Side-chain swaps in a nanobody against a pathogenicity locus protein

The target was a bacterial protein from the Terrabacteria group, annotated as a pathogenicity locus, and the sequence used may be just one domain of it.

Target sequence: MKSDLQVIPGIGKNMAQHLINAGYPTVESLKKQDPEEIYLKDCVNMGEKVDRCALYVYRLAVHYANHDGVLPQDKQNWWDWKDN

Starting nanobody: QVKLEESGGGSVQAGGSLRLSCAASGHTDDGYFIGWFRQVPGKEREGVARIAAIDSDTWYADSVRDRFTISQDNAKNTVYLQMNSLKLEDTAIYYCTLGEDPFGRDEEDYSVWGQGTQVTVSS

In silico complex, binder last:
């Protein structure tokens, strides 16, 4: 069964399960959330470091949720949300 | 479209070293990961190491941590797996793989697979 989280670019079934386990089961639940906090909860739940690229996806996901699926023209892909 | 070509396999005595190479071509963005899986005959494939194209972030299976190092040379579109302090149990077919899931660890998360290269460790 596919969750509504997977409508977000870069979120497949593995990442969706990570979000569900961290307490973010739906796109709605990501609204107004802190991507860094989501990442930290994911790492705690896993008991190990999650790839930093997951944080980039979480930045995209929160923005997606906050803006009804509209992403900046220059940040359409999760790797565009990396540190600079 | 994407092609992966492995090289560097062979036979080595326990305690020795080998370096595997994986040349990648045909990708169109940096949103991918190169991983190595291995398979001992009669057993399931297991993930060994992976590296993110965008920032070189790495992951290692516990069984190879501190002995294997994955790295990339973007100028050559090549990923390397340096295998040191090899043990008999490292004997396997090693597969270079490409995936797009930032948390993908299972073989189903990697859509492109190389042909496999045999590594044999003897005493």
């Amino acid at each position: 069964m596919k969750s509504d989280l997977q409508v977000i670019p870069g979120i497949g079934k593995n990442m969706a399960q990570h979000l569900i386990n961290a307490g973010y089961p739906t796109v709605e639940s990501l609204k107004k959330q802190d991507p860094e906090e989501i990442y930290l909860k994911d790492c705690v739940n896993m008991g190990e470091k999650v790839d930093r690229c997951a944080l980039y996806v979480y930045r995209l996901a929160v923005h997606y949720a906050n803006h009804d699926g509209v992403l900046p023209q220059d940040k359409q892909n999760w790797w565009d949300w990396k540190d600079n | 479209q994407v092609k992966l070509e492995e090289s560097g396999g062979g036979s080595v005595q326990a305690g020795g070293s080998l370096r595997l190479s994986c040349a990648a071509s045909g990708h169109t963005d940096d949103g991918y990961f190169i991983g190595w899986f291995r398979q001992v005959p009669g057993k399931e494939r297991e993930g060994v190491a992976r590296i993110a194209a965008i920032d070189s972030d790495t992951w290692y299976a516990d069984s190879v941590r501190d002995r294997f190092t994955i790295s990339q040379d973007n100028a050559k579109n090549t990923v390397y797996l340096q295998m040191n302090s090899l043990k008999l149990e490292d004997t396997a077919i090693y597969y270079c793989t490409l995936g797009e899931d930032p948390f993908g660890r299972d073989e189903e998360d990697y859509s492109v697979w190389g042909q496999g290269t045999q590594v044999t460790v003897s005493s």

The site was largely helical. It included target K13, N14, M15 and H18, a charged stretch from E48 to R52 leading into C53, Y56 and V57, and the tryptophans W78 and W79 with K82 nearby. Residues are numbered sequentially along each chain, with no antibody scheme. All structures and outcomes were computed, so every statement about binding is a prediction from a modelled interface and was never measured.

The first variant, D109I, replaced a CDR3 aspartate that hydrogen-bonded to target N14. Predicted affinity turned out lower than that of the starting design, which remained the running best. The variant could not be placed reliably on the target. Isoleucine has no polar group to offer an asparagine amide, which may explain the loss.

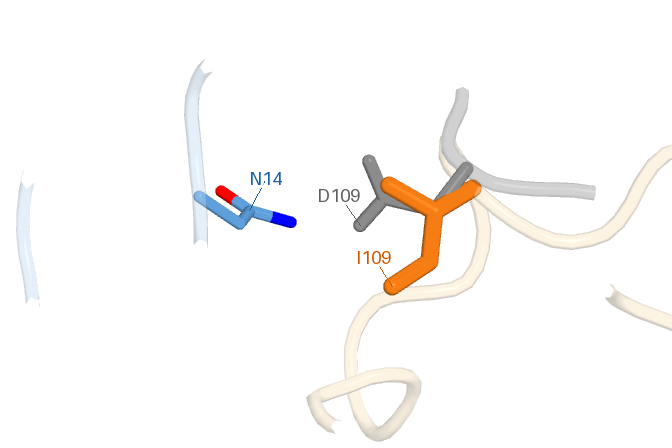
D109I beside target N14, with the old side chain in gray, the new one in orange and target residues in blue. Dashes in these pictures mark polar contacts in a single prediction; some don't hold up in repeat predictions, and the text doesn't count them.

In I54V+F103Q, the CDR2 isoleucine had rested against target W79 and K82, and the CDR3 phenylalanine against target M15, H18, M46 and V50. The models flagged a possible affinity gain, and the pair became the running best. Valine kept both contacts, glutamine stayed against M15 and H18, and binder D101 now leaned on target N14. An amide may suit this partly polar pocket better than a ring, though the pair alone could not apportion the credit.

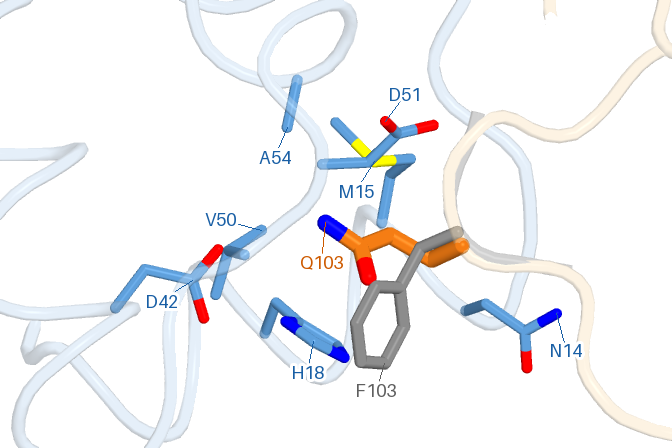
F103Q among target N14, M15, H18, D42, V50, D51 and A54.

G31M+F33K changed two CDR1 residues, a glycine that grazed target W78 and W79 and a phenylalanine that lay against target C53 and W78. Predicted affinity sank far below the running best, and no dependable complex emerged. A charge in that nonpolar patch or bulk beside the tryptophans could each have been responsible.

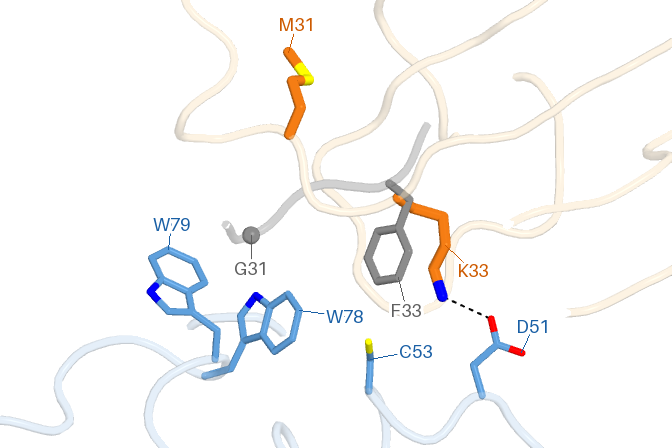
G31M+F33K near target D51, C53, W78 and W79.

P102F replaced the CDR3 proline that sat against target C53 and W78. Modelled binding came out weaker. The phenylalanine reached target M15, C53, A54 and V57 but gave up W78, so touching more residues did not help. Proline probably mattered for its compact fit and for the constraint it put on the loop.

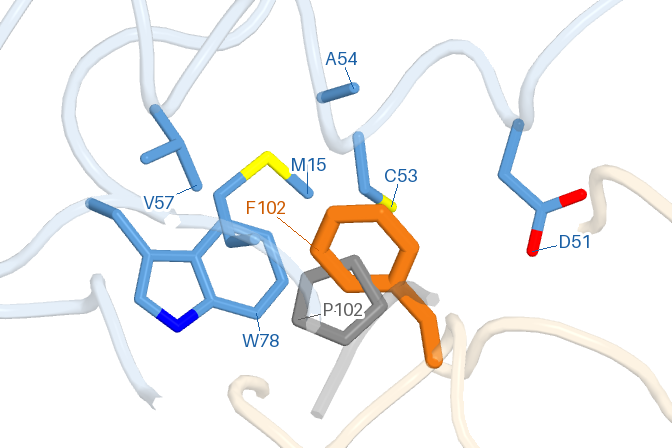
P102F with target M15, D51, C53, A54, V57 and W78.

G31R+D109W put large side chains in place of the glycine at the edge of the target's tryptophans and the aspartate bonded to target N14. The prediction pointed to a large affinity loss, with no trustworthy placement. The damage could not be divided between the swaps, although removing D109 had already been unfavorable once.

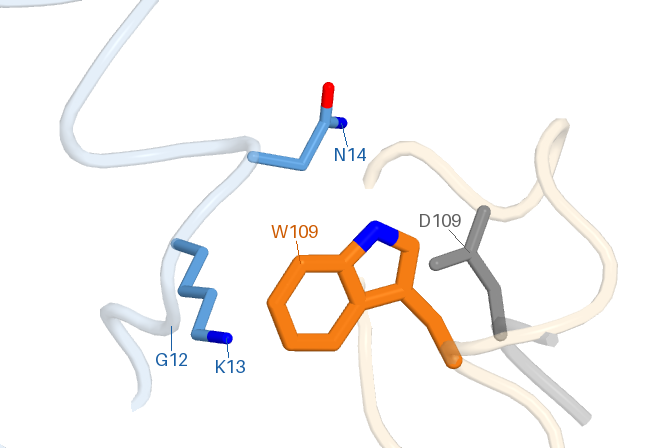
D109W near target G12, K13 and N14.

V54I restored the original isoleucine where valine touched target W79 and K82. Predicted affinity stayed about level with the running best, and valine was retained. Isoleucine made the same contacts, so either branched hydrocarbon seemed to serve. Since this variant differed from the start only by F103Q, it also suggested that the glutamine had supplied the earlier gain.

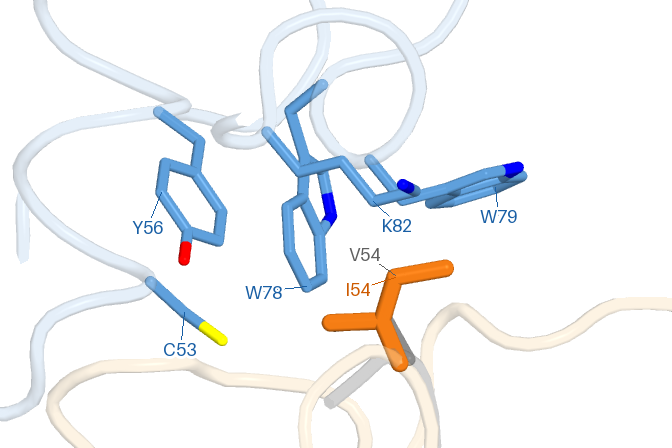
V54I beside target C53, Y56, W78, W79 and K82.

G31F+P102Y introduced aromatic rings at the glycine skirting target W78 and W79 and at the proline against target C53 and W78. Predicted affinity turned out far lower, and the binding geometry was uncertain. The result agreed with P102F in arguing against a large aromatic at 102, but the swap at 31 could also have caused it.

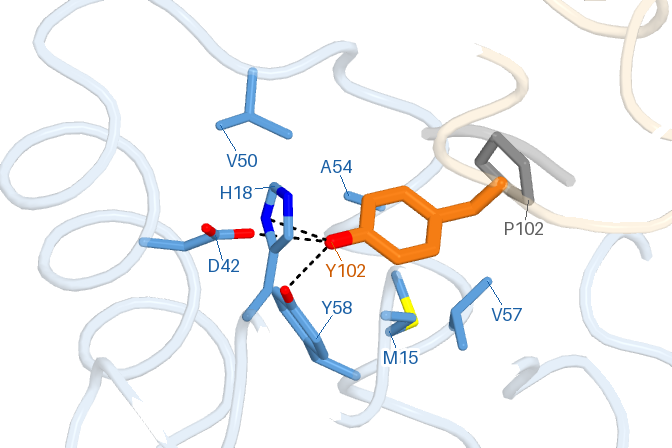
P102Y with target M15, H18, D42, V50, A54, V57 and Y58.

R50K altered a CDR2 arginine that had formed a salt bridge with target D51 at the start but only brushed it in the running best. This was flagged as a possible gain in affinity, and it was carried forward with I54V+F103Q. The lysine lay against D51 and made the salt bridge again. With the charge unchanged, the likely difference was that the smaller, flexible side chain could position it better.

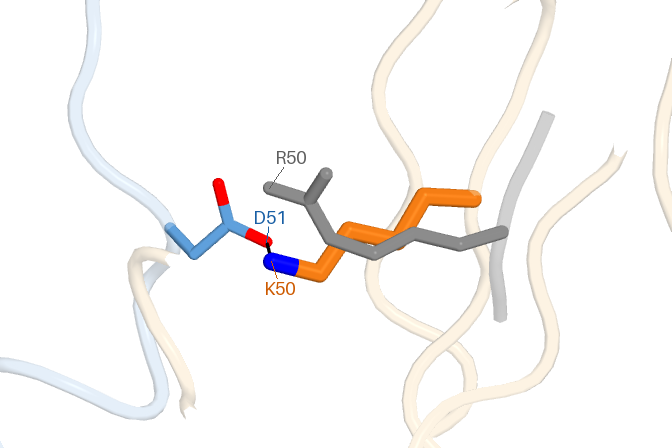
R50K next to target D51.

G31A added just a methyl group to the glycine at the fringe of target W78 and W79. Computed affinity fell far below the running best, and the model found no convincing binding position. So small a swap suggested either very little room or a CDR1 backbone conformation that needed glycine. It also meant that position 31 could have accounted for the earlier paired losses involving it.

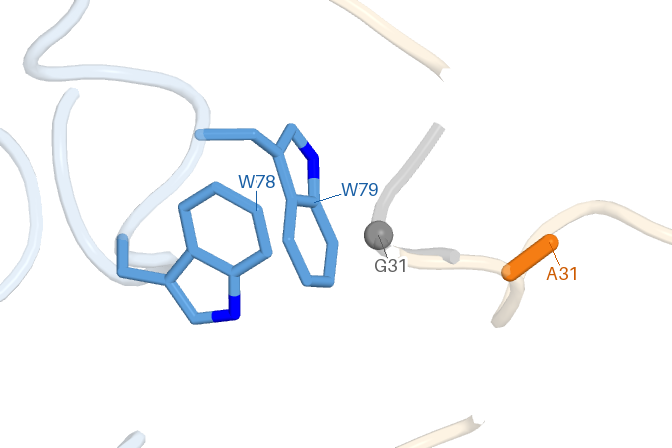
G31A laid onto the earlier design's pose, beside target W78 and W79.

D57Y+D101S removed two of the binder's aspartates. D57 in CDR2 had a salt bridge to target K49 and lay along target R52, hydrogen-bonding to its backbone, while D101 in CDR3 hydrogen-bonded to target N14. Modelled binding came out much weaker. The tyrosine touched target D51 and R52 without either polar bond, and the serine held no lasting contact. Binder D109 also lost its bond to N14, though P102 gained target M15. Polar anchors lost on two loops were the likely cost.

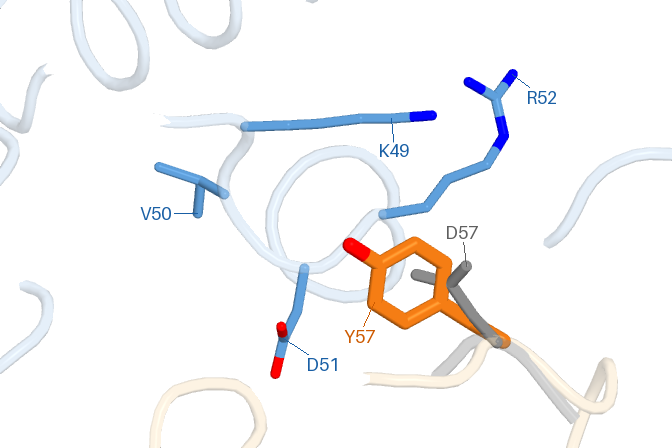
D57Y against target K49, V50, D51 and R52.

F33Y added a hydroxyl to the ring lying against target C53 and W78. The models signalled a large loss of affinity. The tyrosine hydrogen-bonded to target D51 and kept C53, but no longer touched W78. The hydroxyl may have drawn the ring away from the tryptophan or disturbed an aspartate already paired with binder K50 and R105. Either way, a new hydrogen bond did not make a better design.

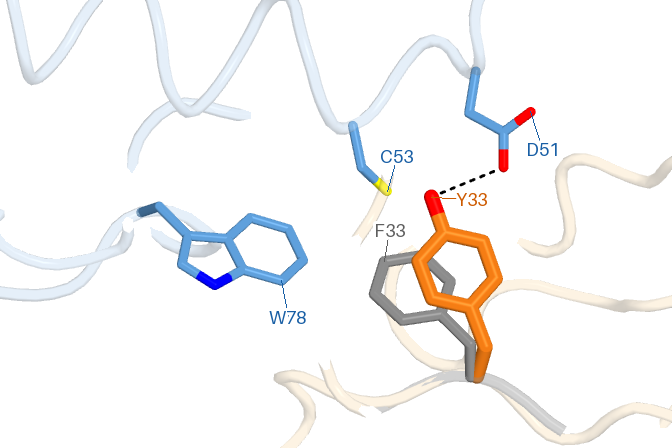
F33Y with target D51, C53 and W78.

In D29E+R105P, the CDR1 aspartate had rested on target W79, and the CDR3 arginine had formed salt bridges with target E48 and D51. Predicted affinity dropped well below the running best. Glutamate kept W79, proline made no stable contact, and binder Q103 replaced D101 in lying against target N14. The missing salt bridges were the more obvious suspect, although neither swap was tested alone.

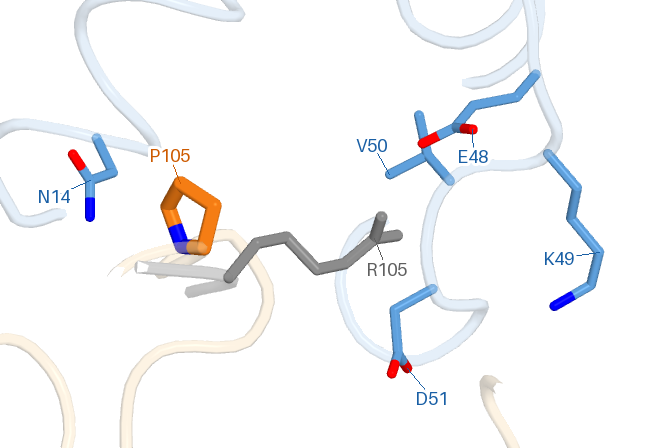
R105P near target N14, E48, K49, V50 and D51.

D57K+R105N reversed the binder charge facing target K49 and R52 and neutralized the one facing target E48 and D51. Affinity was predicted to be far lower, and no reliable arrangement was found. Lysine would bring a positive charge toward two basic residues, and asparagine cannot form salt bridges, so both swaps plausibly broke the electrostatic match.

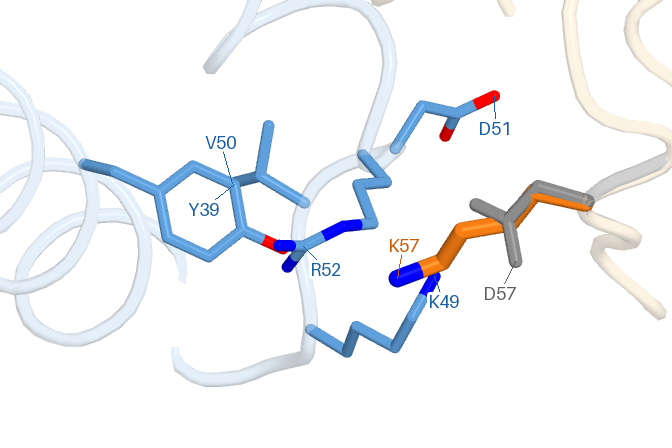
D57K laid onto the earlier design's pose, with target Y39, K49, V50, D51 and R52.

G31L offered a branched hydrocarbon where glycine made only glancing contact with target W78 and W79. The prediction flagged a large affinity loss and gave no credible docked structure. Leucine often pairs well with tryptophan, but here, as with alanine, space or backbone shape seemed to matter more.

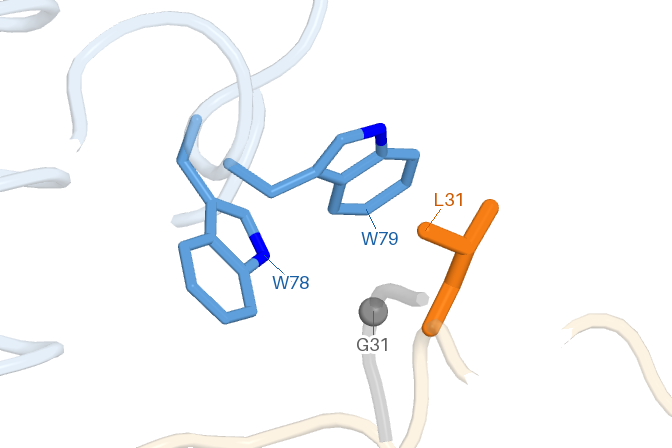
G31L beside target W78 and W79.

D55Y replaced the CDR2 aspartate that lay against target Y56 and hydrogen-bonded to it. The variant's expected affinity sank far below the running best, and its position on the target was unresolved. A short carboxylate is a good acceptor for a tyrosine hydroxyl, and a much longer aromatic probably could not reproduce that geometry.

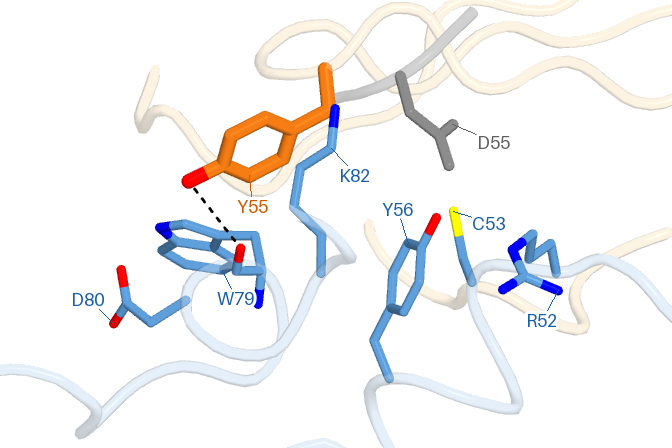
D55Y among target R52, C53, Y56, W79, D80 and K82.

D55G+D57Y took away both of these CDR2 aspartates, one bonded to target Y56 and the other to target K49 and the R52 backbone. Predicted binding turned out much weaker, again without a dependable complex. Glycine adds no bulk, so the common thread with D55Y may have been the missing carboxylate, though D57Y clouded that comparison.

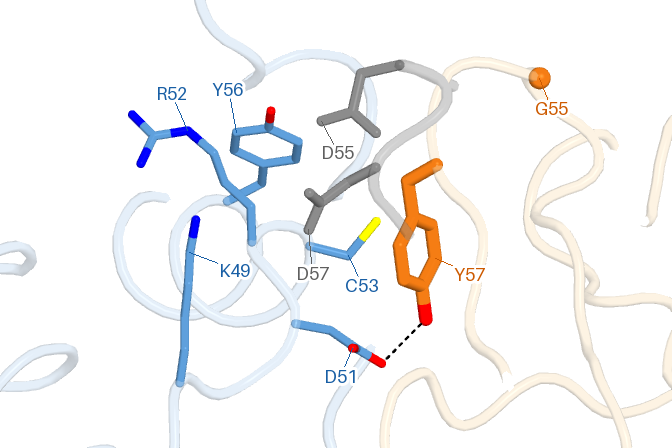
D55G+D57Y with target K49, D51, R52, C53 and Y56.

D101E lengthened by one methylene the CDR3 acid that touched and hydrogen-bonded to target N14. The models indicated a possible affinity gain, and the swap joined the running best. Glutamate kept the N14 bond, and the larger change was at binder Q103. It gave up the hydrogen bonds it had been making to target H18, D42 and Y58 and settled against target D51, with hydrogen bonds involving the backbone of each. The extra reach may have let CDR3 shift while still holding N14.

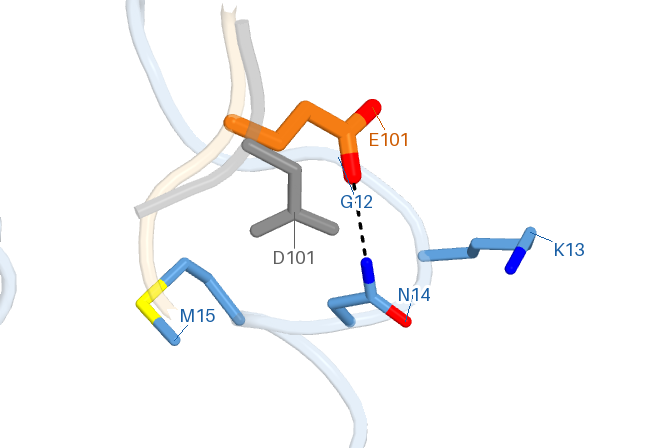
D101E near target G12, K13, N14 and M15.

G31W placed the largest side chain at the glycine bordering target W78 and W79. Computed affinity fell far beneath the running best. The new tryptophan did lie against W79, but binder D29 and V54 both lost their contact with that residue. It seemed to displace its neighbors, consistent with a position that had no room to spare.

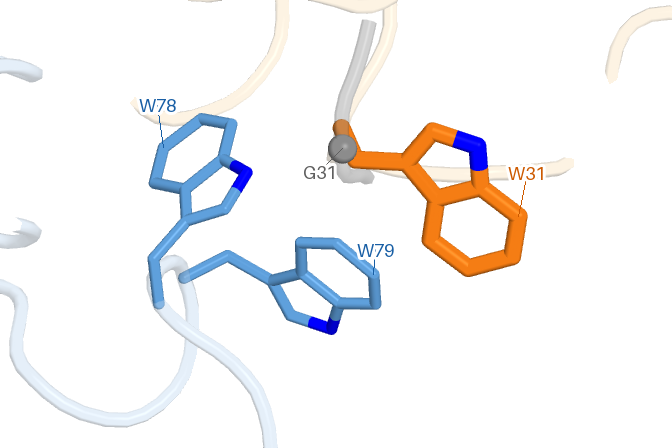
G31W against target W78 and W79.

G104F replaced a CDR3 glycine that only skimmed target N14. Modelled affinity came out far lower. The ring made only marginal contact with target N14 and D51. Binder P102 gained target A54, but Q103 came away from target M15 and D51, and binder D57 no longer lay along target R52. The glycine probably allowed a loop shape that held these other residues in place.

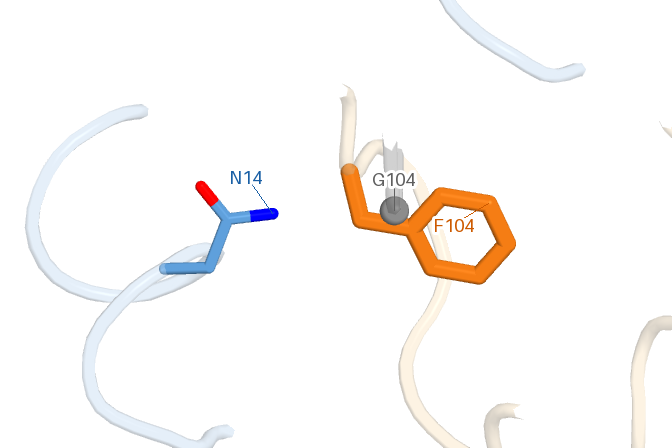
G104F beside target N14.

The overall best design carried R50K+I54V+D101E+F103Q. Its predicted binding was far better than that of the start, and its interface was modelled with confidence.

Final nanobody: QVKLEESGGGSVQAGGSLRLSCAASGHTDDGYFIGWFRQVPGKEREGVAKIAAVDSDTWYADSVRDRFTISQDNAKNTVYLQMNSLKLEDTAIYYCTLGEEPQGRDEEDYSVWGQGTQVTVSS

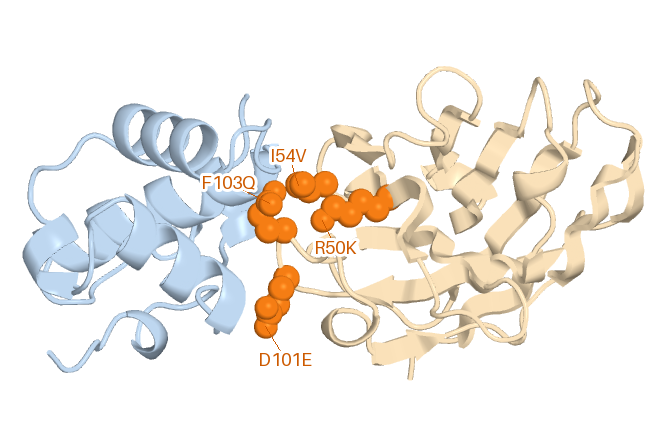
The whole final complex, with the target in pale blue, the binder in pale orange and the side chains that differ from the start as orange spheres.

The predictions favored a binder that matched the target's charged stretch closely, with lysine at 50 for target D51, arginine at 105 for target E48 and D51, and aspartate at 57 for target K49 and the R52 backbone. The evidence for 57 and 105 came only from paired swaps. Hydrogen-bond acceptors were preferred elsewhere, namely aspartate at 55 for target Y56, and glutamate at 101 and aspartate at 109 for target N14. Beside target M15, H18 and D51, glutamine at 103 appeared to do better than phenylalanine.

On the nonpolar side, the models favored phenylalanine at 33 and proline at 102 against target C53 and W78, and either valine or isoleucine at 54 against target W79 and K82. They argued for keeping glycine at 31, where even alanine was costly, and for avoiding a hydroxyl on the ring at 33, large aromatics at 55, 102 or 104, and the removal of paired charges. Added bulk never improved predicted binding when it came as an aromatic ring, whereas small adjustments that kept a charge and changed its reach did.